Varying a minibinder against an NAD(P)-binding domain

The target was an NAD(P)-binding domain-containing protein from Enterobacterales.

Target sequence: MKRIGVLGVDALSEKLIAGFFQAETGAQVFLSPANSERAQRLARKFPCWTLDNHQAVIDEADVIIISVNPDTLNELARGVRLRDSHTLISLVPGIQSRTLREIFQPANCVRLRLAYSDGINQSAVILTAADEEIQRLFASLGPLLVAADESDFDSTTGGPV

Starting binder sequence: SESPRDVLLRYIEELIDKTKAGKTEDEVVDIAIAILQNIHNAQKELTLDELKEILSALDELEKIVEEHGLKRILVYVKTAQGRVKWYIWAKQ

Structure prediction before any mutation:
Amino acid sequence: MKRIGVLGVDALSEKLIAGFFQAETGAQVFLSPANSERAQRLARKFPCWTLDNHQAVIDEADVIIISVNPDTLNELARGVRLRDSHTLISLVPGIQSRTLREIFQPANCVRLRLAYSDGINQSAVILTAADEEIQRLFASLGPLLVAADESDFDSTTGGPV
Amino acid sequence: SESPRDVLLRYIEELIDKTKAGKTEDEVVDIAIAILQNIHNAQKELTLDELKEILSALDELEKIVEEHGLKRILVYVKTAQGRVKWYIWAKQ
Repeated sequence: MKRIGVLGVDALSEKLIAGFFQAETGAQVFLSPANSERAQRLARKFPCWTLDNHQAVIDEADVIIISVNPDTLNELARGVRLRDSHTLISLVPGIQSRTLREIFQPANCVRLRLAYSDGINQSAVILTAADEEIQRLFASLGPLLVAADESDFDSTTGGPV
Repeated sequence: SESPRDVLLRYIEELIDKTKAGKTEDEVVDIAIAILQNIHNAQKELTLDELKEILSALDELEKIVEEHGLKRILVYVKTAQGRVKWYIWAKQ
């Protein structure tokens, strides 16, 4: 059973959360902050917990999803503490895995984005290198691509076939 | 002065009663949310015996919600059951 934390809910992370429930993954989902209107709206659609602050979510979860403006990333990182048992899934565009690892050590860091593919008429999940459990988790949402390296991850953006 | 156990059982009974009364999923979802949040908020205060009692009440709630076709609410009830089972396991 995966315990998934989402630090700040935006349109992209909402799509992932809805996908986890629609795929019936059995995941436990924790959202912060609880006063977010989007988090509250999502909790009325799916059985998510809304918690007061980011650290409360981190303390409950194994997998931590972030989707913040790149400009605020360092501020977020200063306010939280992750463990080596955590996997951080970053939806933040333009921030490479090395930078994420430096900022969020000792967590394992994976980048993720969605790309619509005309060839299969649906979105695919694109990951950087991730272990098998992370791959299985996101493969439950639909087509999964694991980029060969970060150059491939970056270049796959917006080029559906 | 109401204990966490009493609060949870009261919300569970309220959801049962409103489901039997034919309320819609939108009319009762806030009660389902309150059940989930109170399970989390009270996890350290609930004893093993109280957790087992709450699970039994959730099992009754599951039956009623399923019988009335509240498929969305059923997901909340099953999520609550899963979380309580996890806490029971952790305390043994």

The structures and binding effects described here are a prediction model's presumably reasonable guesses, and none was measured.

Step 1. The starting binder served as the first reference and received V29D, R72Y and G82N. Predicted affinity fell sharply. Binder V29 had rested against target R44, R72 had hydrogen-bonded to that residue's backbone, and G82 had only grazed target Q28. The variant could not be placed reliably on the target, so its contacts were unknown, and the loss could not be assigned to any one mutation.

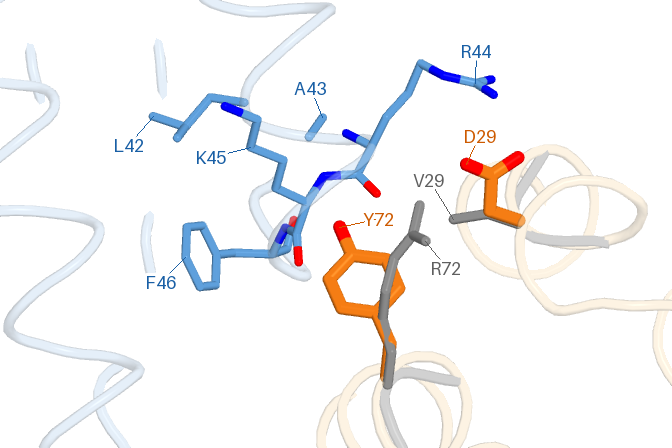
R72Y and V29D overlaid on the reference pose near target L42 to F46, with old side chains in gray, new ones in orange and target residues in blue. The close-ups each come from a single predicted structure, whose polar contacts are dashed; the text follows the consensus of the predictions, so the two can differ.

Step 2. I33E alone caused a large drop in predicted affinity. On the binder's second helix, I33 had lain against target A43 and R44, whereas the glutamate variant had no dependable binding arrangement. An acid near an arginine can look attractive, but this position probably needed a nonpolar surface to cover the alanine and the carbon portion of the arginine.

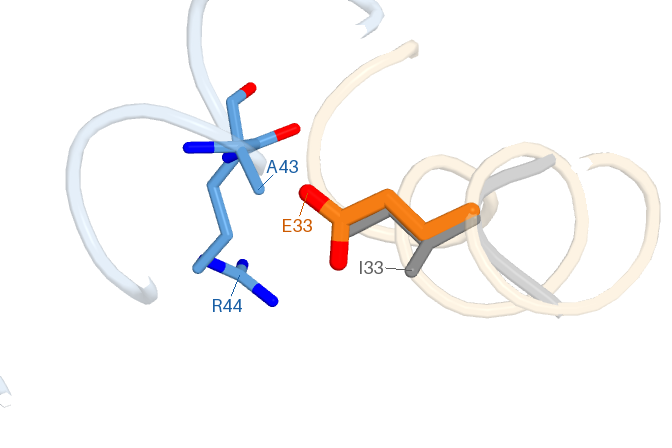
I33E superimposed on the reference pose, beside target A43 and R44.

Step 3. With R72E, predicted affinity again fell steeply. R72, on the binder's fourth helix, had made a hydrogen bond to the backbone of target R44, and without the arginine the docking became uncertain. Arginine can donate a hydrogen bond to a backbone carbonyl, while glutamate is shorter, oppositely charged and normally only an acceptor. Any of those differences may have mattered.

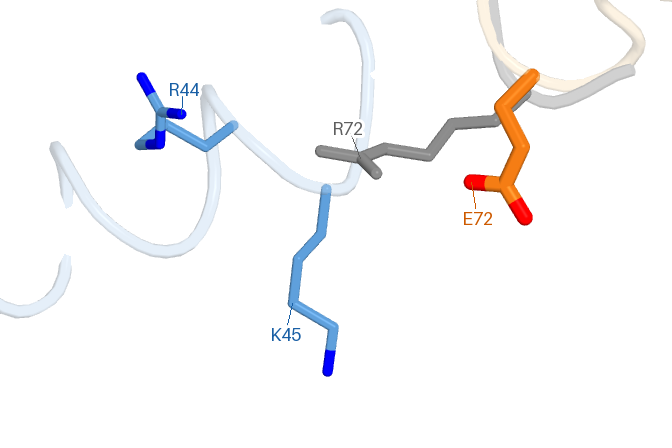
R72E with target R44 and K45.

Step 4. Q37M, R72F and Y76V together lowered predicted affinity greatly. Binder Q37 had hydrogen-bonded to both the side chain and backbone of target T50. Y76 had bonded to the target backbone from A43 to F46 while leaning on K45, F46 and P47. Counting R72, three side chains lost their hydrogen-bonding groups at once, a plausible reason that no convincing complex emerged, though their separate costs were unknown.

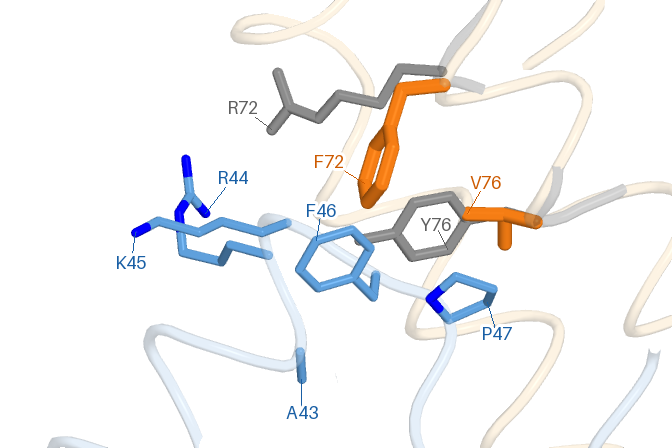
Y76V and R72F laid over the reference pose, with target A43 to P47.

Step 5. Predicted affinity fell with the conservative mutation L36I. Like leucine, the isoleucine touched target P47 and W49 and kept a hydrogen bond from its backbone to W49. The visible loss lay elsewhere, in the bond from binder R72 to the backbone of target R44. Isoleucine branches closer to the main chain than leucine does, and may have subtly changed how the two contacting helices sat on the target.

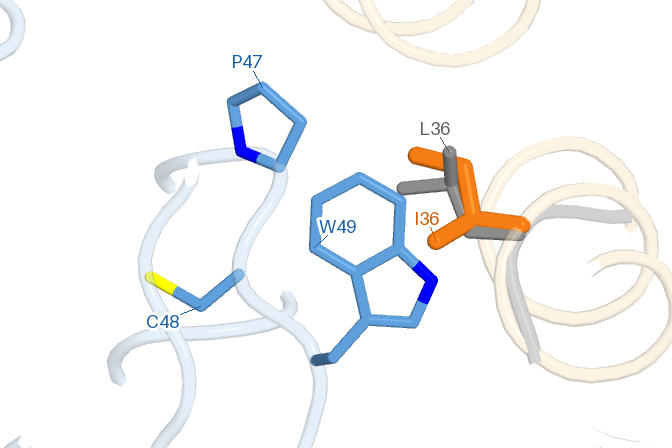
L36I beside target P47, C48 and W49.

Step 6. The combination of I33W, Q43K and T79L sent predicted affinity far below the reference. Binder I33 had covered target A43 and R44, Q43 had hydrogen-bonded to target E60, and T79 had met target P47 and W49. No trustworthy placement was found for the variant. Crowding by the much larger tryptophan was one possible cause, but the other mutations could have contributed.

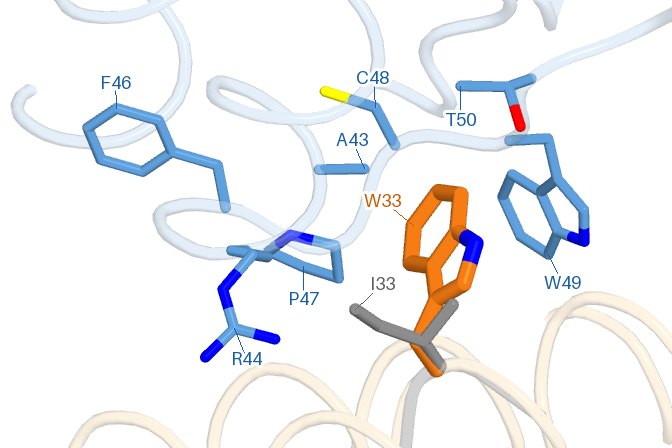
I33W overlaid on the reference pose, among target residues including A43, R44, P47 and W49.

Step 7. D30N, Q43R and Y76F left predicted affinity about level, and the reference stayed. At binder position 30, a salt bridge to target R44 became a hydrogen bond, while at position 43 a hydrogen bond to target E60 became a salt bridge. F76 still lay against target K45, F46 and P47 but lacked the hydroxyl for tyrosine's backbone bonds, and binder I33 lost touch with target A43. Gains and losses may have cancelled, or each may have been small.

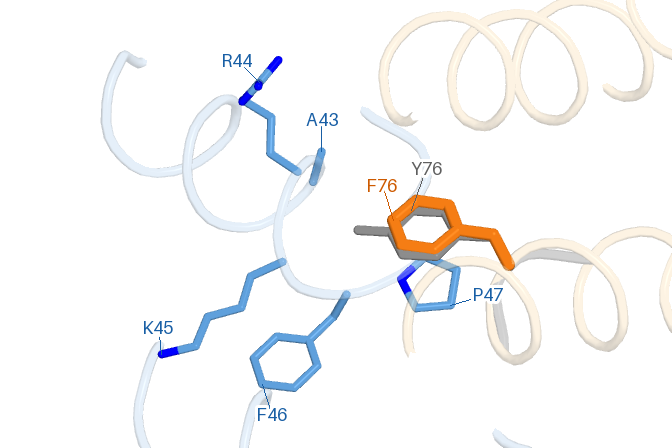
Y76F next to the target stretch from A43 to P47.

Step 8. A large fall in predicted affinity followed R83F. Although it sat near the like-charged target R3, binder R83 had done several jobs: a salt bridge with E60, a hydrogen bond to Q28, and contact with the rings of F30 and W49. Phenylalanine might suit those aromatic neighbors but could supply neither polar interaction, which probably explained why the variant found no well-defined place on the target.

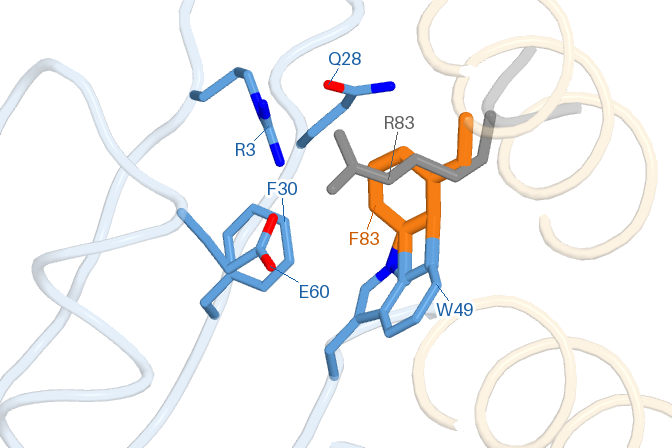
R83F among target R3, Q28, F30, W49 and E60.

Step 9. T24S, Q43R and W89K together raised predicted affinity, and this variant became the reference. Binder R43 formed a salt bridge with target E60 where glutamine had offered a hydrogen bond. Positions 24, in a loop, and 89, on the fourth helix, had no lasting target contact before or after. The charge pair was the visible candidate for the gain, but Q43R had also been part of the level result in step 7, so the other two mutations may have helped indirectly.

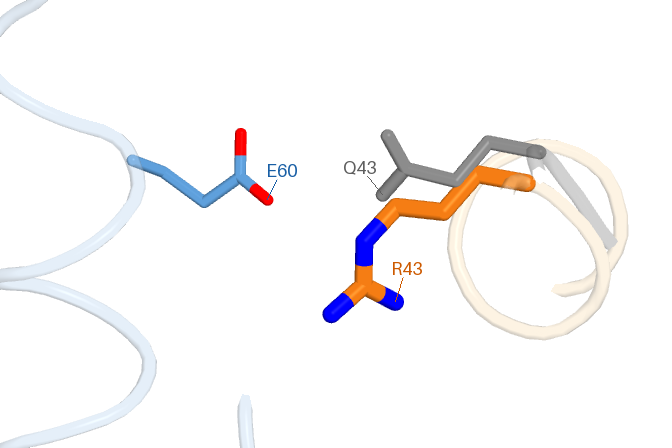
Q43R with target E60.

Step 10. Adding E2D, L36F and H40F to the new reference made predicted affinity plunge. Binder position 2 stayed clear of the target. F36 reached target C48 as well as P47 and W49 but lost its backbone bond to W49, and F40 added target F30 to histidine's contacts with W49, L51 and E60. Meanwhile, binder V29 parted from target R44, and Q37 lost its bond to the backbone of target T50. The larger rings seemed to have gained local contact by displacing the rest of the helix.

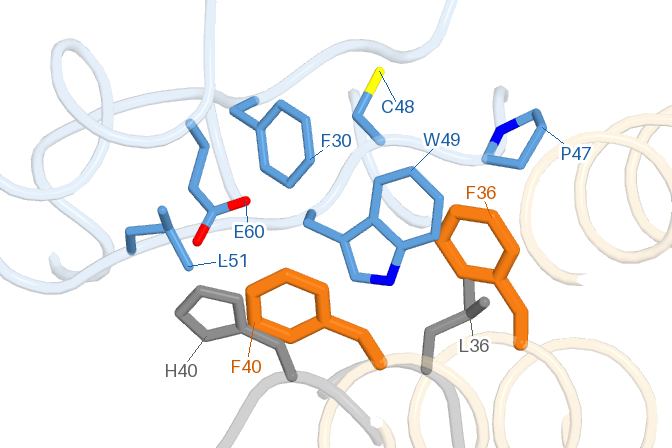
H40F and L36F against target F30, P47, C48, W49, L51 and E60.

Step 11. R83F was tried again, now on the updated reference, and predicted affinity fell heavily. The arginine had still linked target Q28, F30, W49 and E60, and the phenylalanine variant again could not be docked with any certainty. The additional salt bridge to E60 from binder R43 apparently could not stand in for that network.

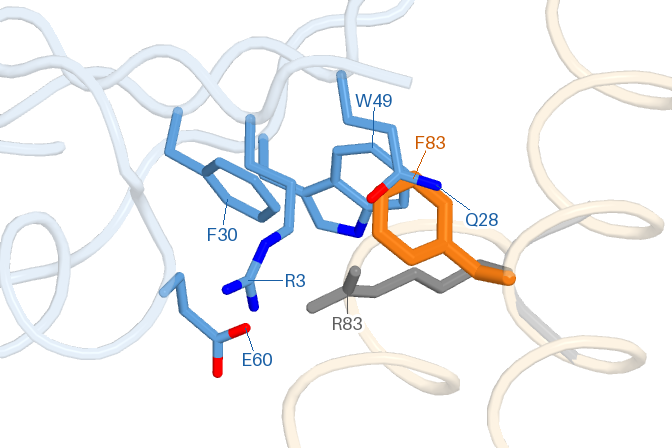
R83F superimposed on the reference pose, with target R3, Q28, F30, W49 and E60.

Step 12. Predicted affinity dropped a long way with L36F, H40F and R72K. The two rings again picked up target C48 and F30, and this time the backbone bond to target W49 survived. Binder K72 kept the bond to the backbone of target R44 and also touched K45. As in step 10, binder V29 came away from target R44, suggesting that the shared pair of phenylalanines fitted poorly.

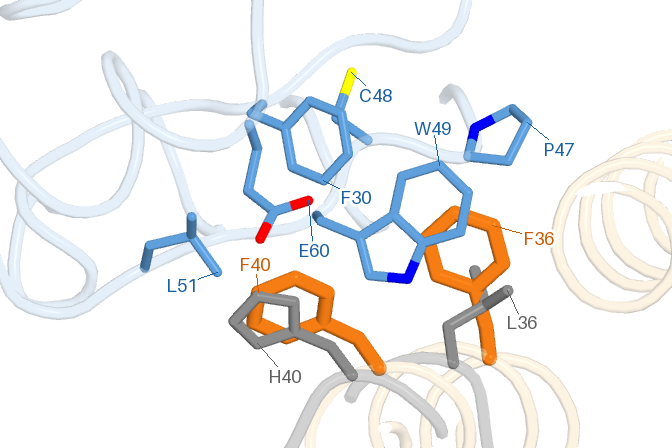
H40F and L36F near target residues including F30, P47, W49 and L51.

Step 13. D30E, H40F and T79F made little difference to predicted affinity and were not kept. Binder E30 preserved the salt bridge with target R44, F40 again reached target F30, and F79 added target F21 and G26 to its contacts with P47 and W49. The wider contact brought no net benefit. Since H40F was tolerated in this company, the falls in steps 10 and 12 more likely came from L36F or from having both rings together.

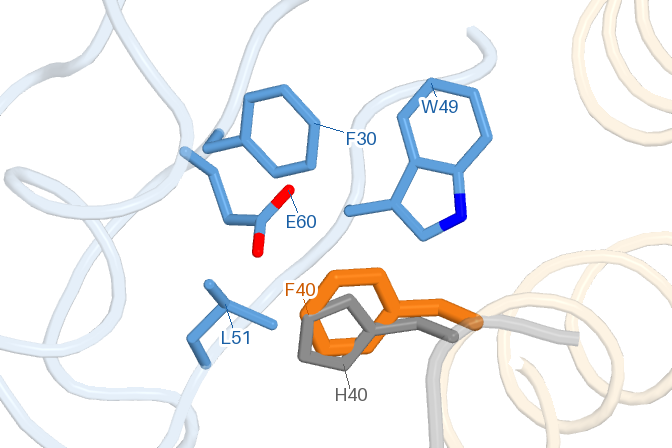
H40F with target F30, W49, L51 and E60.

Step 14. With Q37E, K44N and A57S, predicted affinity fell by a wide margin. Of these binder residues, only Q37 had held a steady target contact, its hydrogen bond to the backbone of T50. Glutamate has nearly the same shape but lacks the amide's hydrogen-bond donor, which made Q37E the likeliest cause. It was not tested alone, however, and the variant's placement was too uncertain to show new contacts.

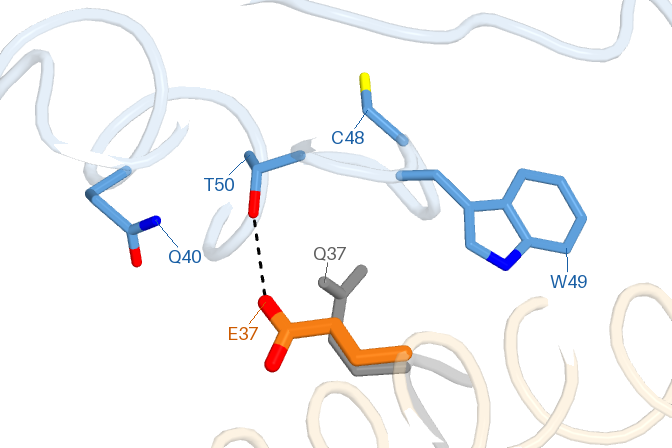
Q37E laid over the reference pose, near target Q40, C48, W49 and T50.

Step 15. Predicted affinity held roughly steady after V75M, Y76H and K85E, so the reference was unchanged. Binder M75 touched target P47 as valine had, and position 85 stayed out of contact. H76 still met target F46 and P47, but of tyrosine's backbone bonds it kept only the one to A43. Binder R72 traded its bond to target R44 for contact with K45. This patch appeared to tolerate some rearrangement of its hydrogen bonds.

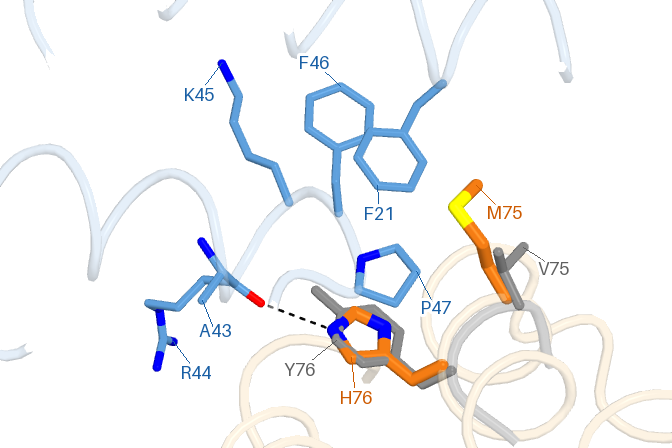
Y76H and V75M beside target F21 and A43 to P47.

Step 16. W86E alone increased predicted affinity and was carried into the reference. The binder's tryptophan had merely brushed target M1 and R3, whereas glutamate hydrogen-bonded to target Q28. A bulky, little-used ring thus gave way to a polar group with a partner. The negative charge may also have eased the close approach of two positive side chains, binder R83 and target R3.

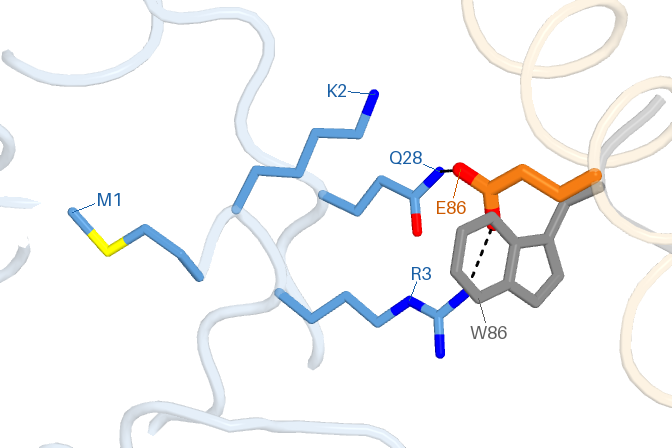
W86E with target M1, K2, R3 and Q28.

Step 17. V29I, R43I and E86Q lowered predicted affinity. Binder I29 still rested on target R44 and Q86 still bonded to target Q28, but I43 lost the salt bridge to target E60 and made no stable contact in its place. That was the clearest structural loss, although removing the charge at position 86 could also have contributed.

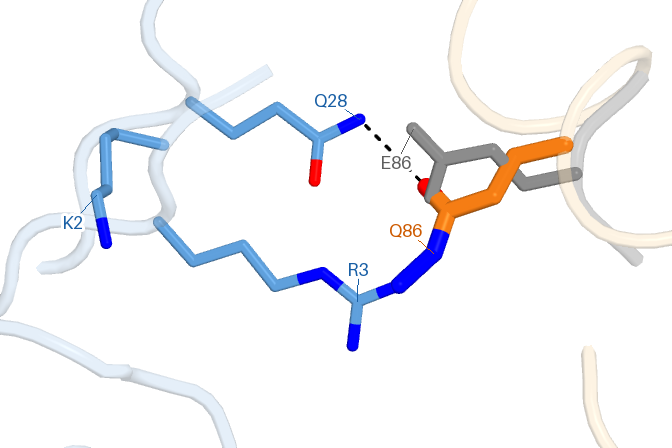
E86Q near target K2, R3 and Q28.

The best design was the one from step 16, carrying T24S, Q43R, W86E and W89K. Its predicted affinity was far above that of the start, and its interface was modelled with confidence.

Final binder sequence: SESPRDVLLRYIEELIDKTKAGKSEDEVVDIAIAILQNIHNARKELTLDELKEILSALDELEKIVEEHGLKRILVYVKTAQGRVKEYIKAKQ

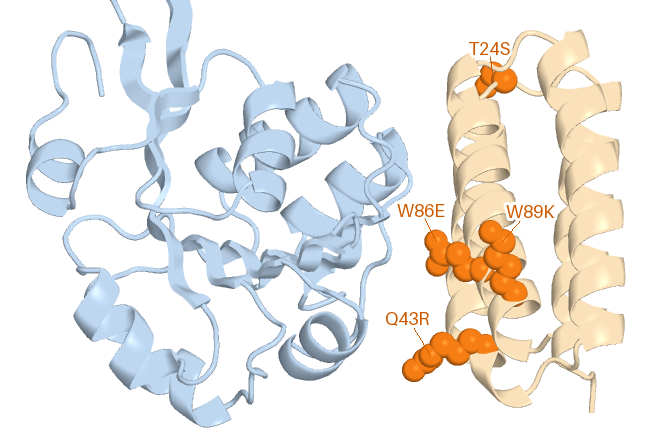
The whole final complex, with the target in pale blue, the binder in pale orange and the side chains that differ from the start as orange spheres.

Overall, the predictions favored a binder whose second and fourth helices covered the target from A43 to L51 with closely fitting side chains. Nonpolar V29 and I33 met the target around R44, while L36, H40, V75, Y76 and T79 surrounded target P47 and W49. Leucine did best at position 36. At position 76, variants with phenylalanine or histidine held level alongside other mutations, suggesting that a ring mattered more than the full set of hydrogen bonds.

Around that center, the predictions favored hydrogen-bond donors at binder Q37 and R72 facing the target backbone, and an acid or amide at position 30 facing target R44. They strongly favored arginine at 83, spanning target Q28, F30, W49 and E60. Glutamate was preferred to tryptophan at 86, near target Q28, and arginine at 43 probably helped by pairing with target E60, though it was never changed alone.

The changes to avoid, by these predictions, were glutamate at binder positions 33, 72 and probably 37, phenylalanine at 83, isoleucine at 36, and phenylalanines at both 36 and 40. Larger side chains that simply touched more of the target did not raise predicted affinity in the combinations tried.